# Changes to a nanobody against a DUF3024 domain-containing protein

The target is a bacterial DUF3024 domain-containing protein: MIDNKDIISMAEVQIRSFVESKRPQDIEVRKKLDFGYSWDGQTALLFEIRPQWNNPAHILHIEFAKIKYIKSSKQWKLYWRRASGKWEAYEPIPSSDNLQELITEISHDGYGCFFG

The starting nanobody, numbered sequentially along its chain, is: QVQLVESGGGLVQAGGSLRLSCAASGNIRRIDAAGWYRQTPGSQRELVATIIYNPGSDAGNTNYVDSVKGRFTISGDNAKNTVYLQMSSLKPEDTAVYYCNLLITLRGQPYAQEYWGQGTQVTVSS

Structure prediction before any mutation:
């Protein structure tokens, strides 16, 4: 089994690779809609980046997915964000020992939970 | 699809050297990151070394577990889709099965995916 520290060190590369794949190539398009993530060593938050429609100087980060590593079970948990702002477990695959499986699920978005 | 072929393991006396290789085959656009892990019977697999490549570069940031710093060097040859672990000043406690782990972006895929080798035995005799 892979040590928890070792899983965490490689996981950001997988998350970054995915998020970079969603970013528009055209820099002018990025001013209207872009994507980013935050990573604290255990939890990734994936978000859209866009200007507020009625105050374009105000840039919003709209979180749409949370991926959290649980050291005790060596499992990744996947959450999606409801319109209310509440995080809920992603019921189709709420956890996996394989981060790639969760990223694939987010990418496919078969239930419209992440990209609507 | 992708196949990883590990080589370079074997039996060596303490103080000796080995060079492990991990060659990836397939329709590869790039290797985004690589790691070498090792495992002894009854223990969890542990990270030994990683290299995380800068986008568009053959250069990468390396990291090592403390027990191998100064003795092991991870490197890659992206033209050959191969990653290496140069192992020097080997000790009996380095005896393990060594696995390569590659994050690879294939041609026609939007992001990197993870692949593991089958492992190669390294045995260091006293």
């Amino acid at each position: 089994m892979i040590d928890n520290k070792d899983i965490i060190s490689m996981a950001e590369v997988q998350i970054r690779s995915f998020v970079e794949s969603k970013r528009p190539q055209d820099i002018e398009v990025r001013k209207k809609l872009d994507f980013g993530y935050s990573w604290d060593g255990q939890t990734a938050l994936l978000f859209e980046i866009r200007p507020q429609w009625n105050n374009p100087a105000h840039i919003l980060h709209i979180e749409f997915a949370k991926i959290k590593y649980i050291k005790s079970s060596k499992q990744w948990k996947l959450y999606w964000r409801r319109a209310s702002g509440k995080w809920e477990a992603y019921e189709p695959i709420p956890s996996s020992d394989n981060l790639q499986e969760l990223i694939t699920e987010i990418s496919h978005d078969g239930y419209g939970c992440f990209f609507g | 699809q992708v196949q990883l072929v590990e080589s370079g393991g074997g039996l060596v006396q303490a103080g000796g050297s080995l060079r492990l290789s991990c060659a990836a085959s397939g329709n590869i656009r790039r290797i985004d990151a690589a790691g070498w892990y090792r495992q002894t019977p009854g223990s969890q697999r542990e990270l030994v070394a990683t290299i995380i490549y800068n986008p568009g570069s053959d250069a990468g940031n390396t990291n090592y577990v403390d027990s191998v710093k100064g003795r092991f060097t991870i490197s890659g040859d992206n033209a050959k889709n191969t990653v290496y672990l140069q192992m020097s000043s080997l000790k009996p406690e380095d005896t393990a099965v060594y696995y390569c782990n590659l994050l690879i972006t294939l041609r026609g895929q939007p992001y990197a995916q993870e692949y593991w080798g089958q492992g190669t035995q390294v045995t260091v005799s006293s």

Every structure and every effect on binding described here is predicted by computation, not measured.

1. We begin with A33G+Y111A. In the nanobody's CDR1, A33 rests against target M10 and V13, while Y111 in CDR3 lies across target S17, F18, S21, I103 and S107. The pair is predicted to be strongly deleterious, and the starting design remains the baseline. No reliable bound arrangement emerges. Both changes strip away packing surface, but we cannot divide the blame.

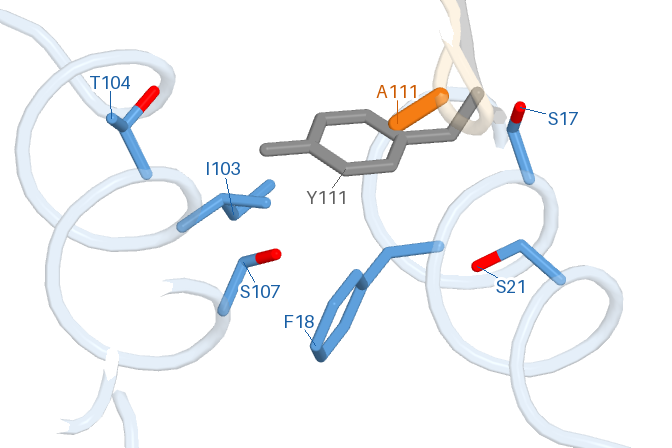
Y111A is overlaid on the earlier complex near target S17, F18, S21 and I103, with the old side chain gray, the new one orange and target residues blue. The close-ups each come from a single predicted structure, whose polar contacts are dashed; the discussion ignores those that don't recur across predictions.

2. Next comes A112V, in CDR3, where the alanine's backbone hydrogen-bonds to target S17. This candidate is a much poorer predicted binder and is set aside. It cannot be placed on the target with confidence. Valine has the same backbone groups as alanine, so the old contact does not explain the result.

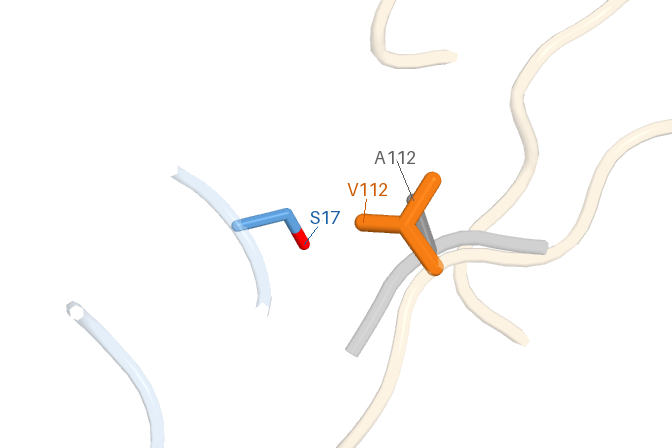
A112V is overlaid on the earlier complex beside target S17.

3. Now take I52M+Y111Q. I52, in CDR2, leans on target V13, and Y111 spans the patch around target F18 and I103. The modelled interaction gets far weaker, so we keep neither change. With no dependable structure, we can only infer that a flexible methionine, a polar glutamine or both make poor substitutes for the original packing side chains.

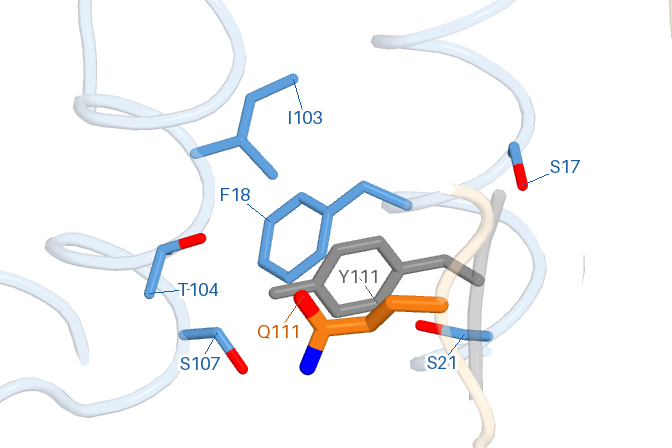
Y111Q is overlaid on the earlier complex among target S17, F18, S21 and I103.

4. I52V shortens the side chain that meets target V13 by one carbon. The result is a predicted loss, and isoleucine stays. The valine still reaches V13, although framework R45 of the nanobody loses its packing against target M1. Isoleucine probably fills this hydrophobic contact more completely.

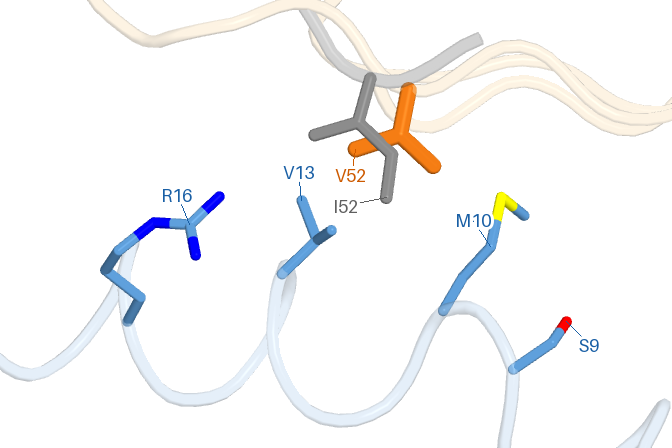
I52V is shown with target S9, M10, V13 and R16.

5. Y111P puts proline in place of the tyrosine lying against target S17, F18, S21, I103 and S107. The predicted loss is large, and the baseline stands. No convincing complex forms in the model. Proline lacks the reach of an aromatic ring, and it may also bend CDR3 right beside the backbone bond to target S17.

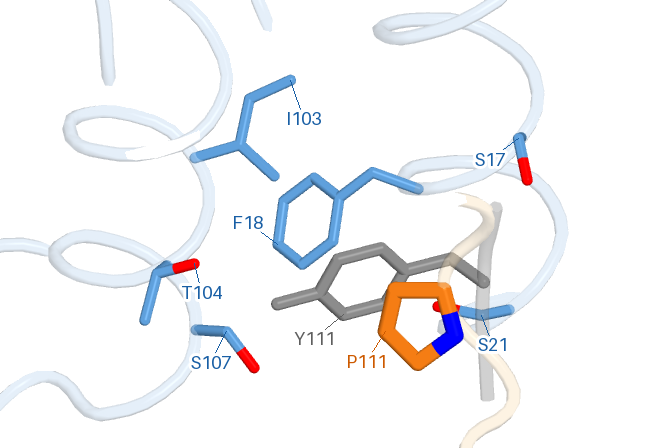
Y111P is overlaid on the earlier complex near target S17, F18, S21 and I103.

6. With N54E we turn to a CDR2 asparagine that has no lasting contact with the target. The change is predicted to be beneficial, and this candidate becomes the baseline. E54 forms a salt bridge with target R16, while nanobody R45 stops packing against target I2. Glutamate's negative charge and extra length plausibly let it reach a positive partner that asparagine left unused.

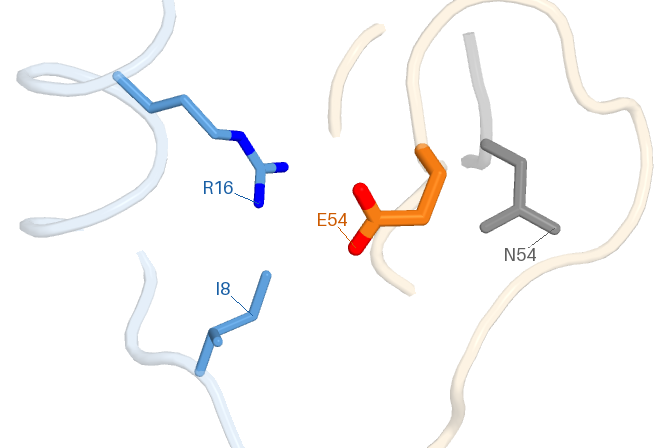
N54E is shown with target I8 and R16.

7. Working from the E54 design, we come to I52R+P110S. I52 sits against target V13, and P110 in CDR3 only grazes target S17 and S21. The modelled interaction gets weaker, and both changes are dropped. The nanobody now docks differently. R52 presses against target R50, bringing like charges together, while S110 packs against target S21 and hydrogen-bonds to its backbone, with its own backbone bonding to target K22. Losing the hydrophobic contact may drive the shift, though neither change is isolated here.

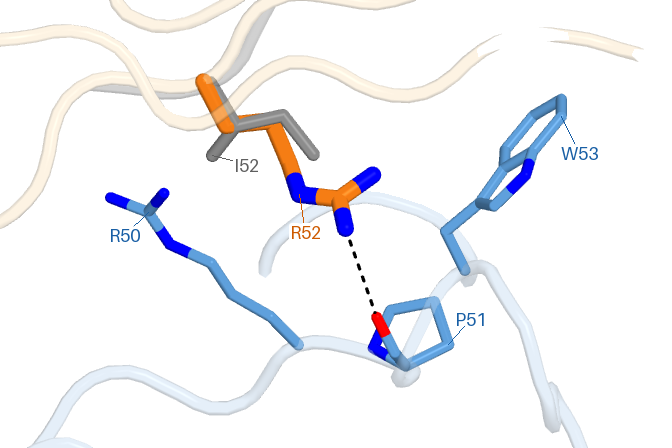
I52R is shown near target R50, P51 and W53, with the old binder overlaid on the new arrangement.

8. E114Q removes a negative charge from CDR3, at a residue that in the current baseline just brushes target Q14 and Q100. It is predicted to be neutral, so the baseline keeps E114. The glutamine brushes the same residues. Both are uncharged, which may be why the charge matters little here.

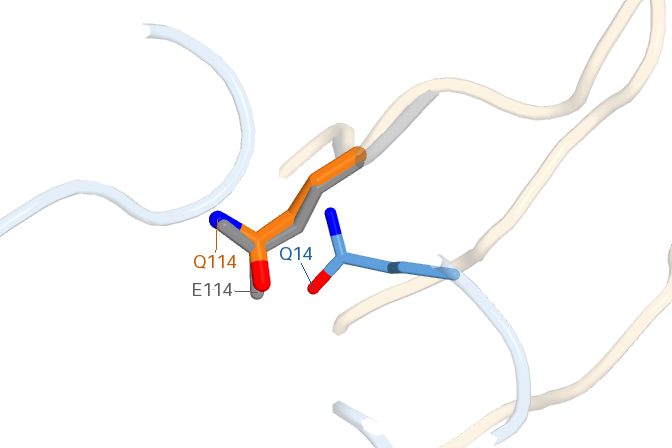
E114Q is shown beside target Q14.

9. I52T brings a hydroxyl to the position that meets target V13. We get a far poorer predicted binder, which is not carried forward. Its placement on the target is uncertain. Threonine is about the size of valine yet costs more than valine did, although on a slightly different baseline. That suggests polarity is unwelcome against V13, on top of the lost bulk.

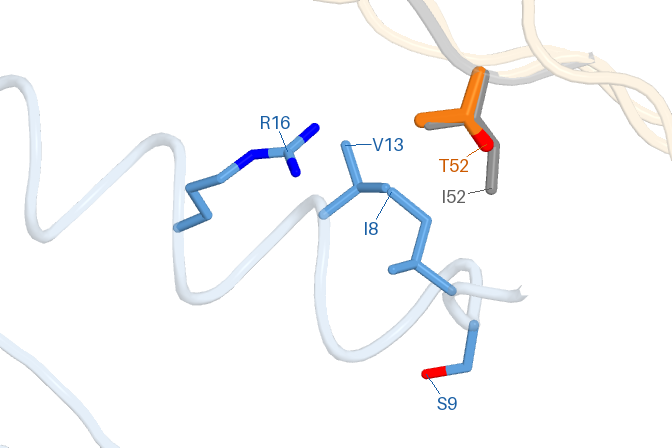
I52T is overlaid on the earlier complex near target I8, S9, V13 and R16.

10. A112N+Q113Y alters two neighbors in CDR3. A112 supplies the backbone bond to target S17, and Q113 lies against target Q100. Together they bring a large predicted loss, leaving the baseline unchanged. The nanobody moves to another position, where N112 merely skims target W53 and Y113 finds no consistent partner. One or both larger side chains may fit badly at the original site.

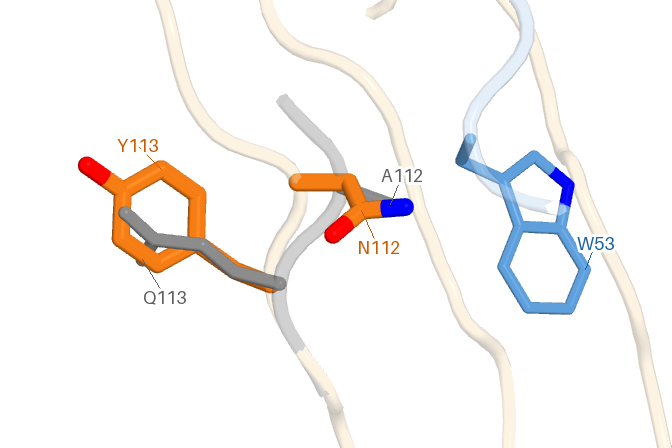
A112N+Q113Y is shown with target W53, with the old binder overlaid on the new arrangement.

11. In CDR1, D32L replaces an aspartate that makes only glancing contact with target V13. This is predicted to be severely deleterious, and D32 stays. The model settles on no trustworthy complex. So faint a contact does not explain the loss, but the aspartate might help shape the nanobody's own loops.

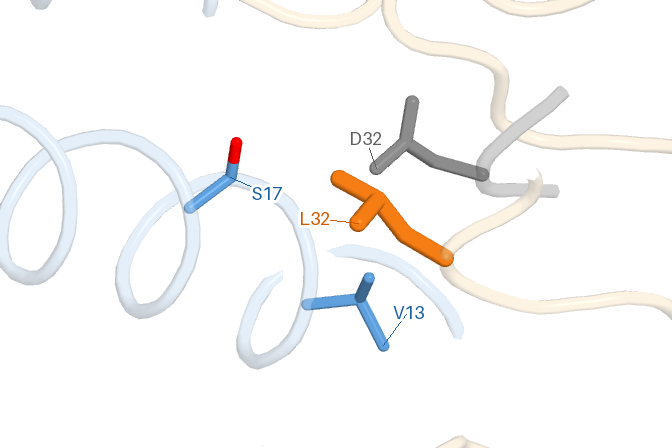
D32L is shown with target V13 and S17.

12. Y111V offers a small hydrophobic side chain to the patch that tyrosine covers, around target F18 and I103. The modelled interaction weakens sharply, so tyrosine is retained. No well-defined binding arrangement appears. Taken with the proline result, this suggests that hydrophobic character is not enough, and that the patch needs a broad side chain able to bridge neighboring helices.

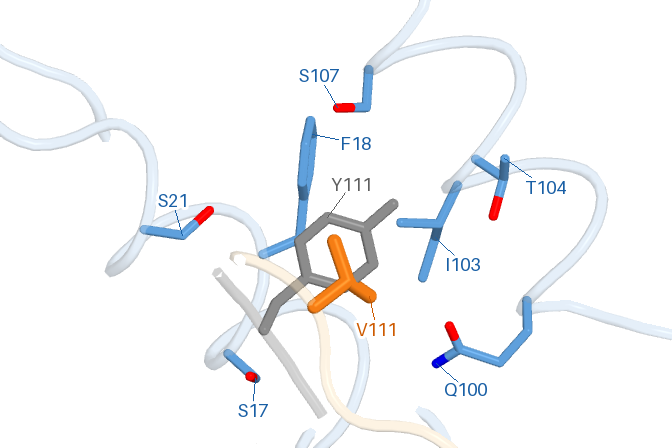
Y111V is shown among target S17, F18, S21, Q100 and I103.

13. Now consider A112V+E114Q, still on the E54 background. A112 bonds through its backbone to target S17, and E114 lightly touches target Q14 and Q100. The combination is a better predicted binder and takes over as the baseline. V112 keeps the backbone bond and adds packing against target Q14 and S17. The backbone of Q114 hydrogen-bonds to target Q100, while nanobody Q113 gives up its packing there. Since E114Q alone was neutral, valine's added surface probably contributes. Yet A112V was a large predicted loss in the starting design, so its benefit seems to depend on E54, Q114 or both.

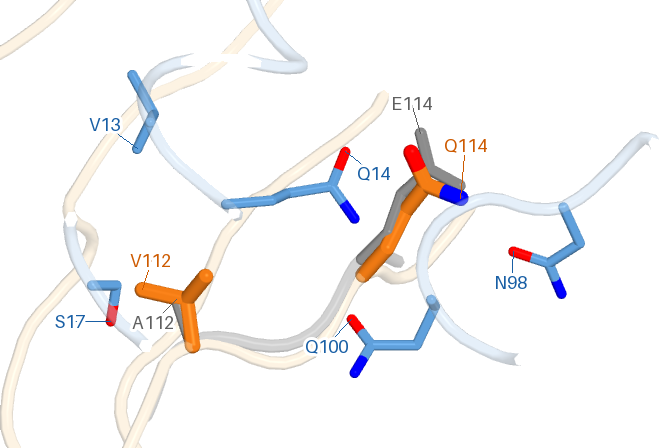
A112V+E114Q is shown with target V13, Q14, S17, N98 and Q100.

14. From this baseline we take E54Q+V112Q. E54 now makes only slight contact with target R16, and V112 fits against target Q14 and S17. A large predicted loss follows, and we keep E54 and V112. There is no credible complex to inspect. Removing the charge near R16 could hurt, as could replacing compact valine with a long polar side chain, and this candidate cannot separate the two.

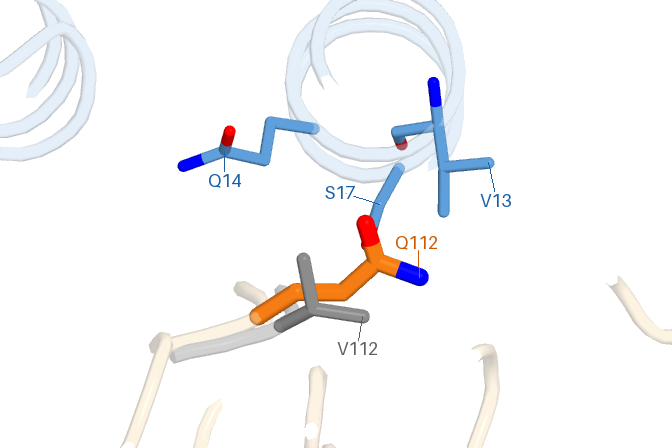
V112Q is overlaid on the earlier complex near target V13, Q14 and S17.

15. Y53W enlarges a CDR2 aromatic residue that hardly reaches target R16. Predicted binding is essentially unchanged, and the baseline keeps its tyrosine. The tryptophan makes no persistent contact with the target, so its larger ring apparently has little to add or disturb.

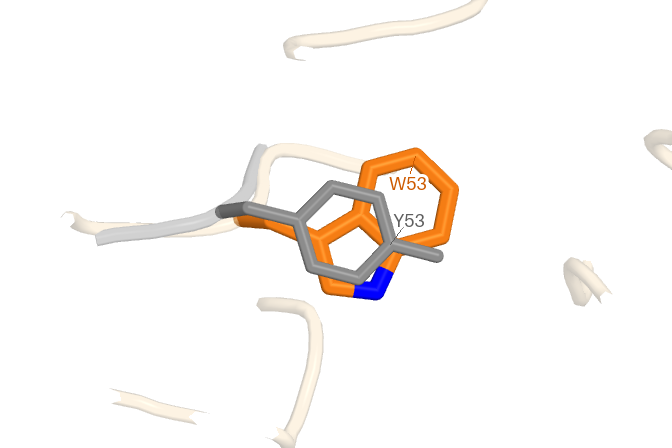
Y53W is shown with no target residue close enough to be drawn.

16. N101D+Q114K introduces two charges into CDR3. N101 sits at the fringe of target M10, and Q114 bonds through its backbone to target Q100. The candidate is a much poorer predicted binder and is discarded. Its docking is left unresolved. Aspartate may be costly beside a hydrophobic methionine, or lysine may unsettle the loop near Q100, but neither is tested alone.

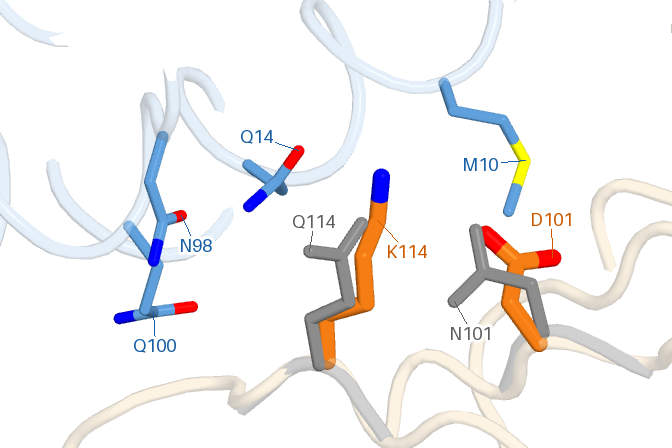
N101D+Q114K is overlaid on the earlier complex near target M10, Q14, N98 and Q100.

The best design overall is candidate 13, which carries N54E+A112V+E114Q. It is a far better predicted binder than the starting nanobody, although confidence in its modelled interface is only moderate.

Its sequence is: QVQLVESGGGLVQAGGSLRLSCAASGNIRRIDAAGWYRQTPGSQRELVATIIYEPGSDAGNTNYVDSVKGRFTISGDNAKNTVYLQMSSLKPEDTAVYYCNLLITLRGQPYVQQYWGQGTQVTVSS

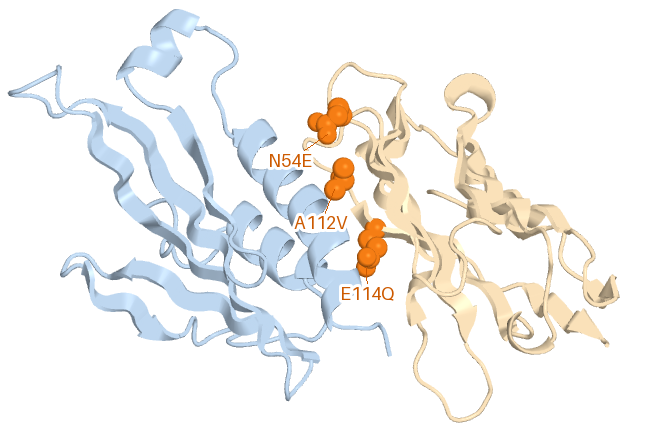
The whole final complex is shown with the target pale blue, the nanobody pale orange and the side chains that differ from the start as orange spheres.

So what does this target want? The predictions favor close, largely hydrophobic packing along the helical face running from target M10 to S21. Nanobody A33, T50, I52 and L103 cover target M10, V13 and Q14, and Y111 bridges from target S17, F18 and S21 to I103 and S107. Position 52 does best with isoleucine among the residues tried, and position 111 with its large aromatic ring. Compact valine suits position 112 when E54 and Q114 accompany it, and the backbones at 112 and 114 bond to target S17 and Q100.

At the edge, the predictions favor glutamate at nanobody position 54 near target R16, though the salt bridge fades in the final model, where nanobody P55 packs against that arginine. Framework Q44, R45 and L47 meet target K74, I2 and D6, respectively, but are never varied.

The predictions argue against shrinking Y111, making position 52 smaller or polar, and swapping D32 for leucine. Polar amides at 112 and the new charges at 101 and 114 are also suspect, though they appear only in paired changes.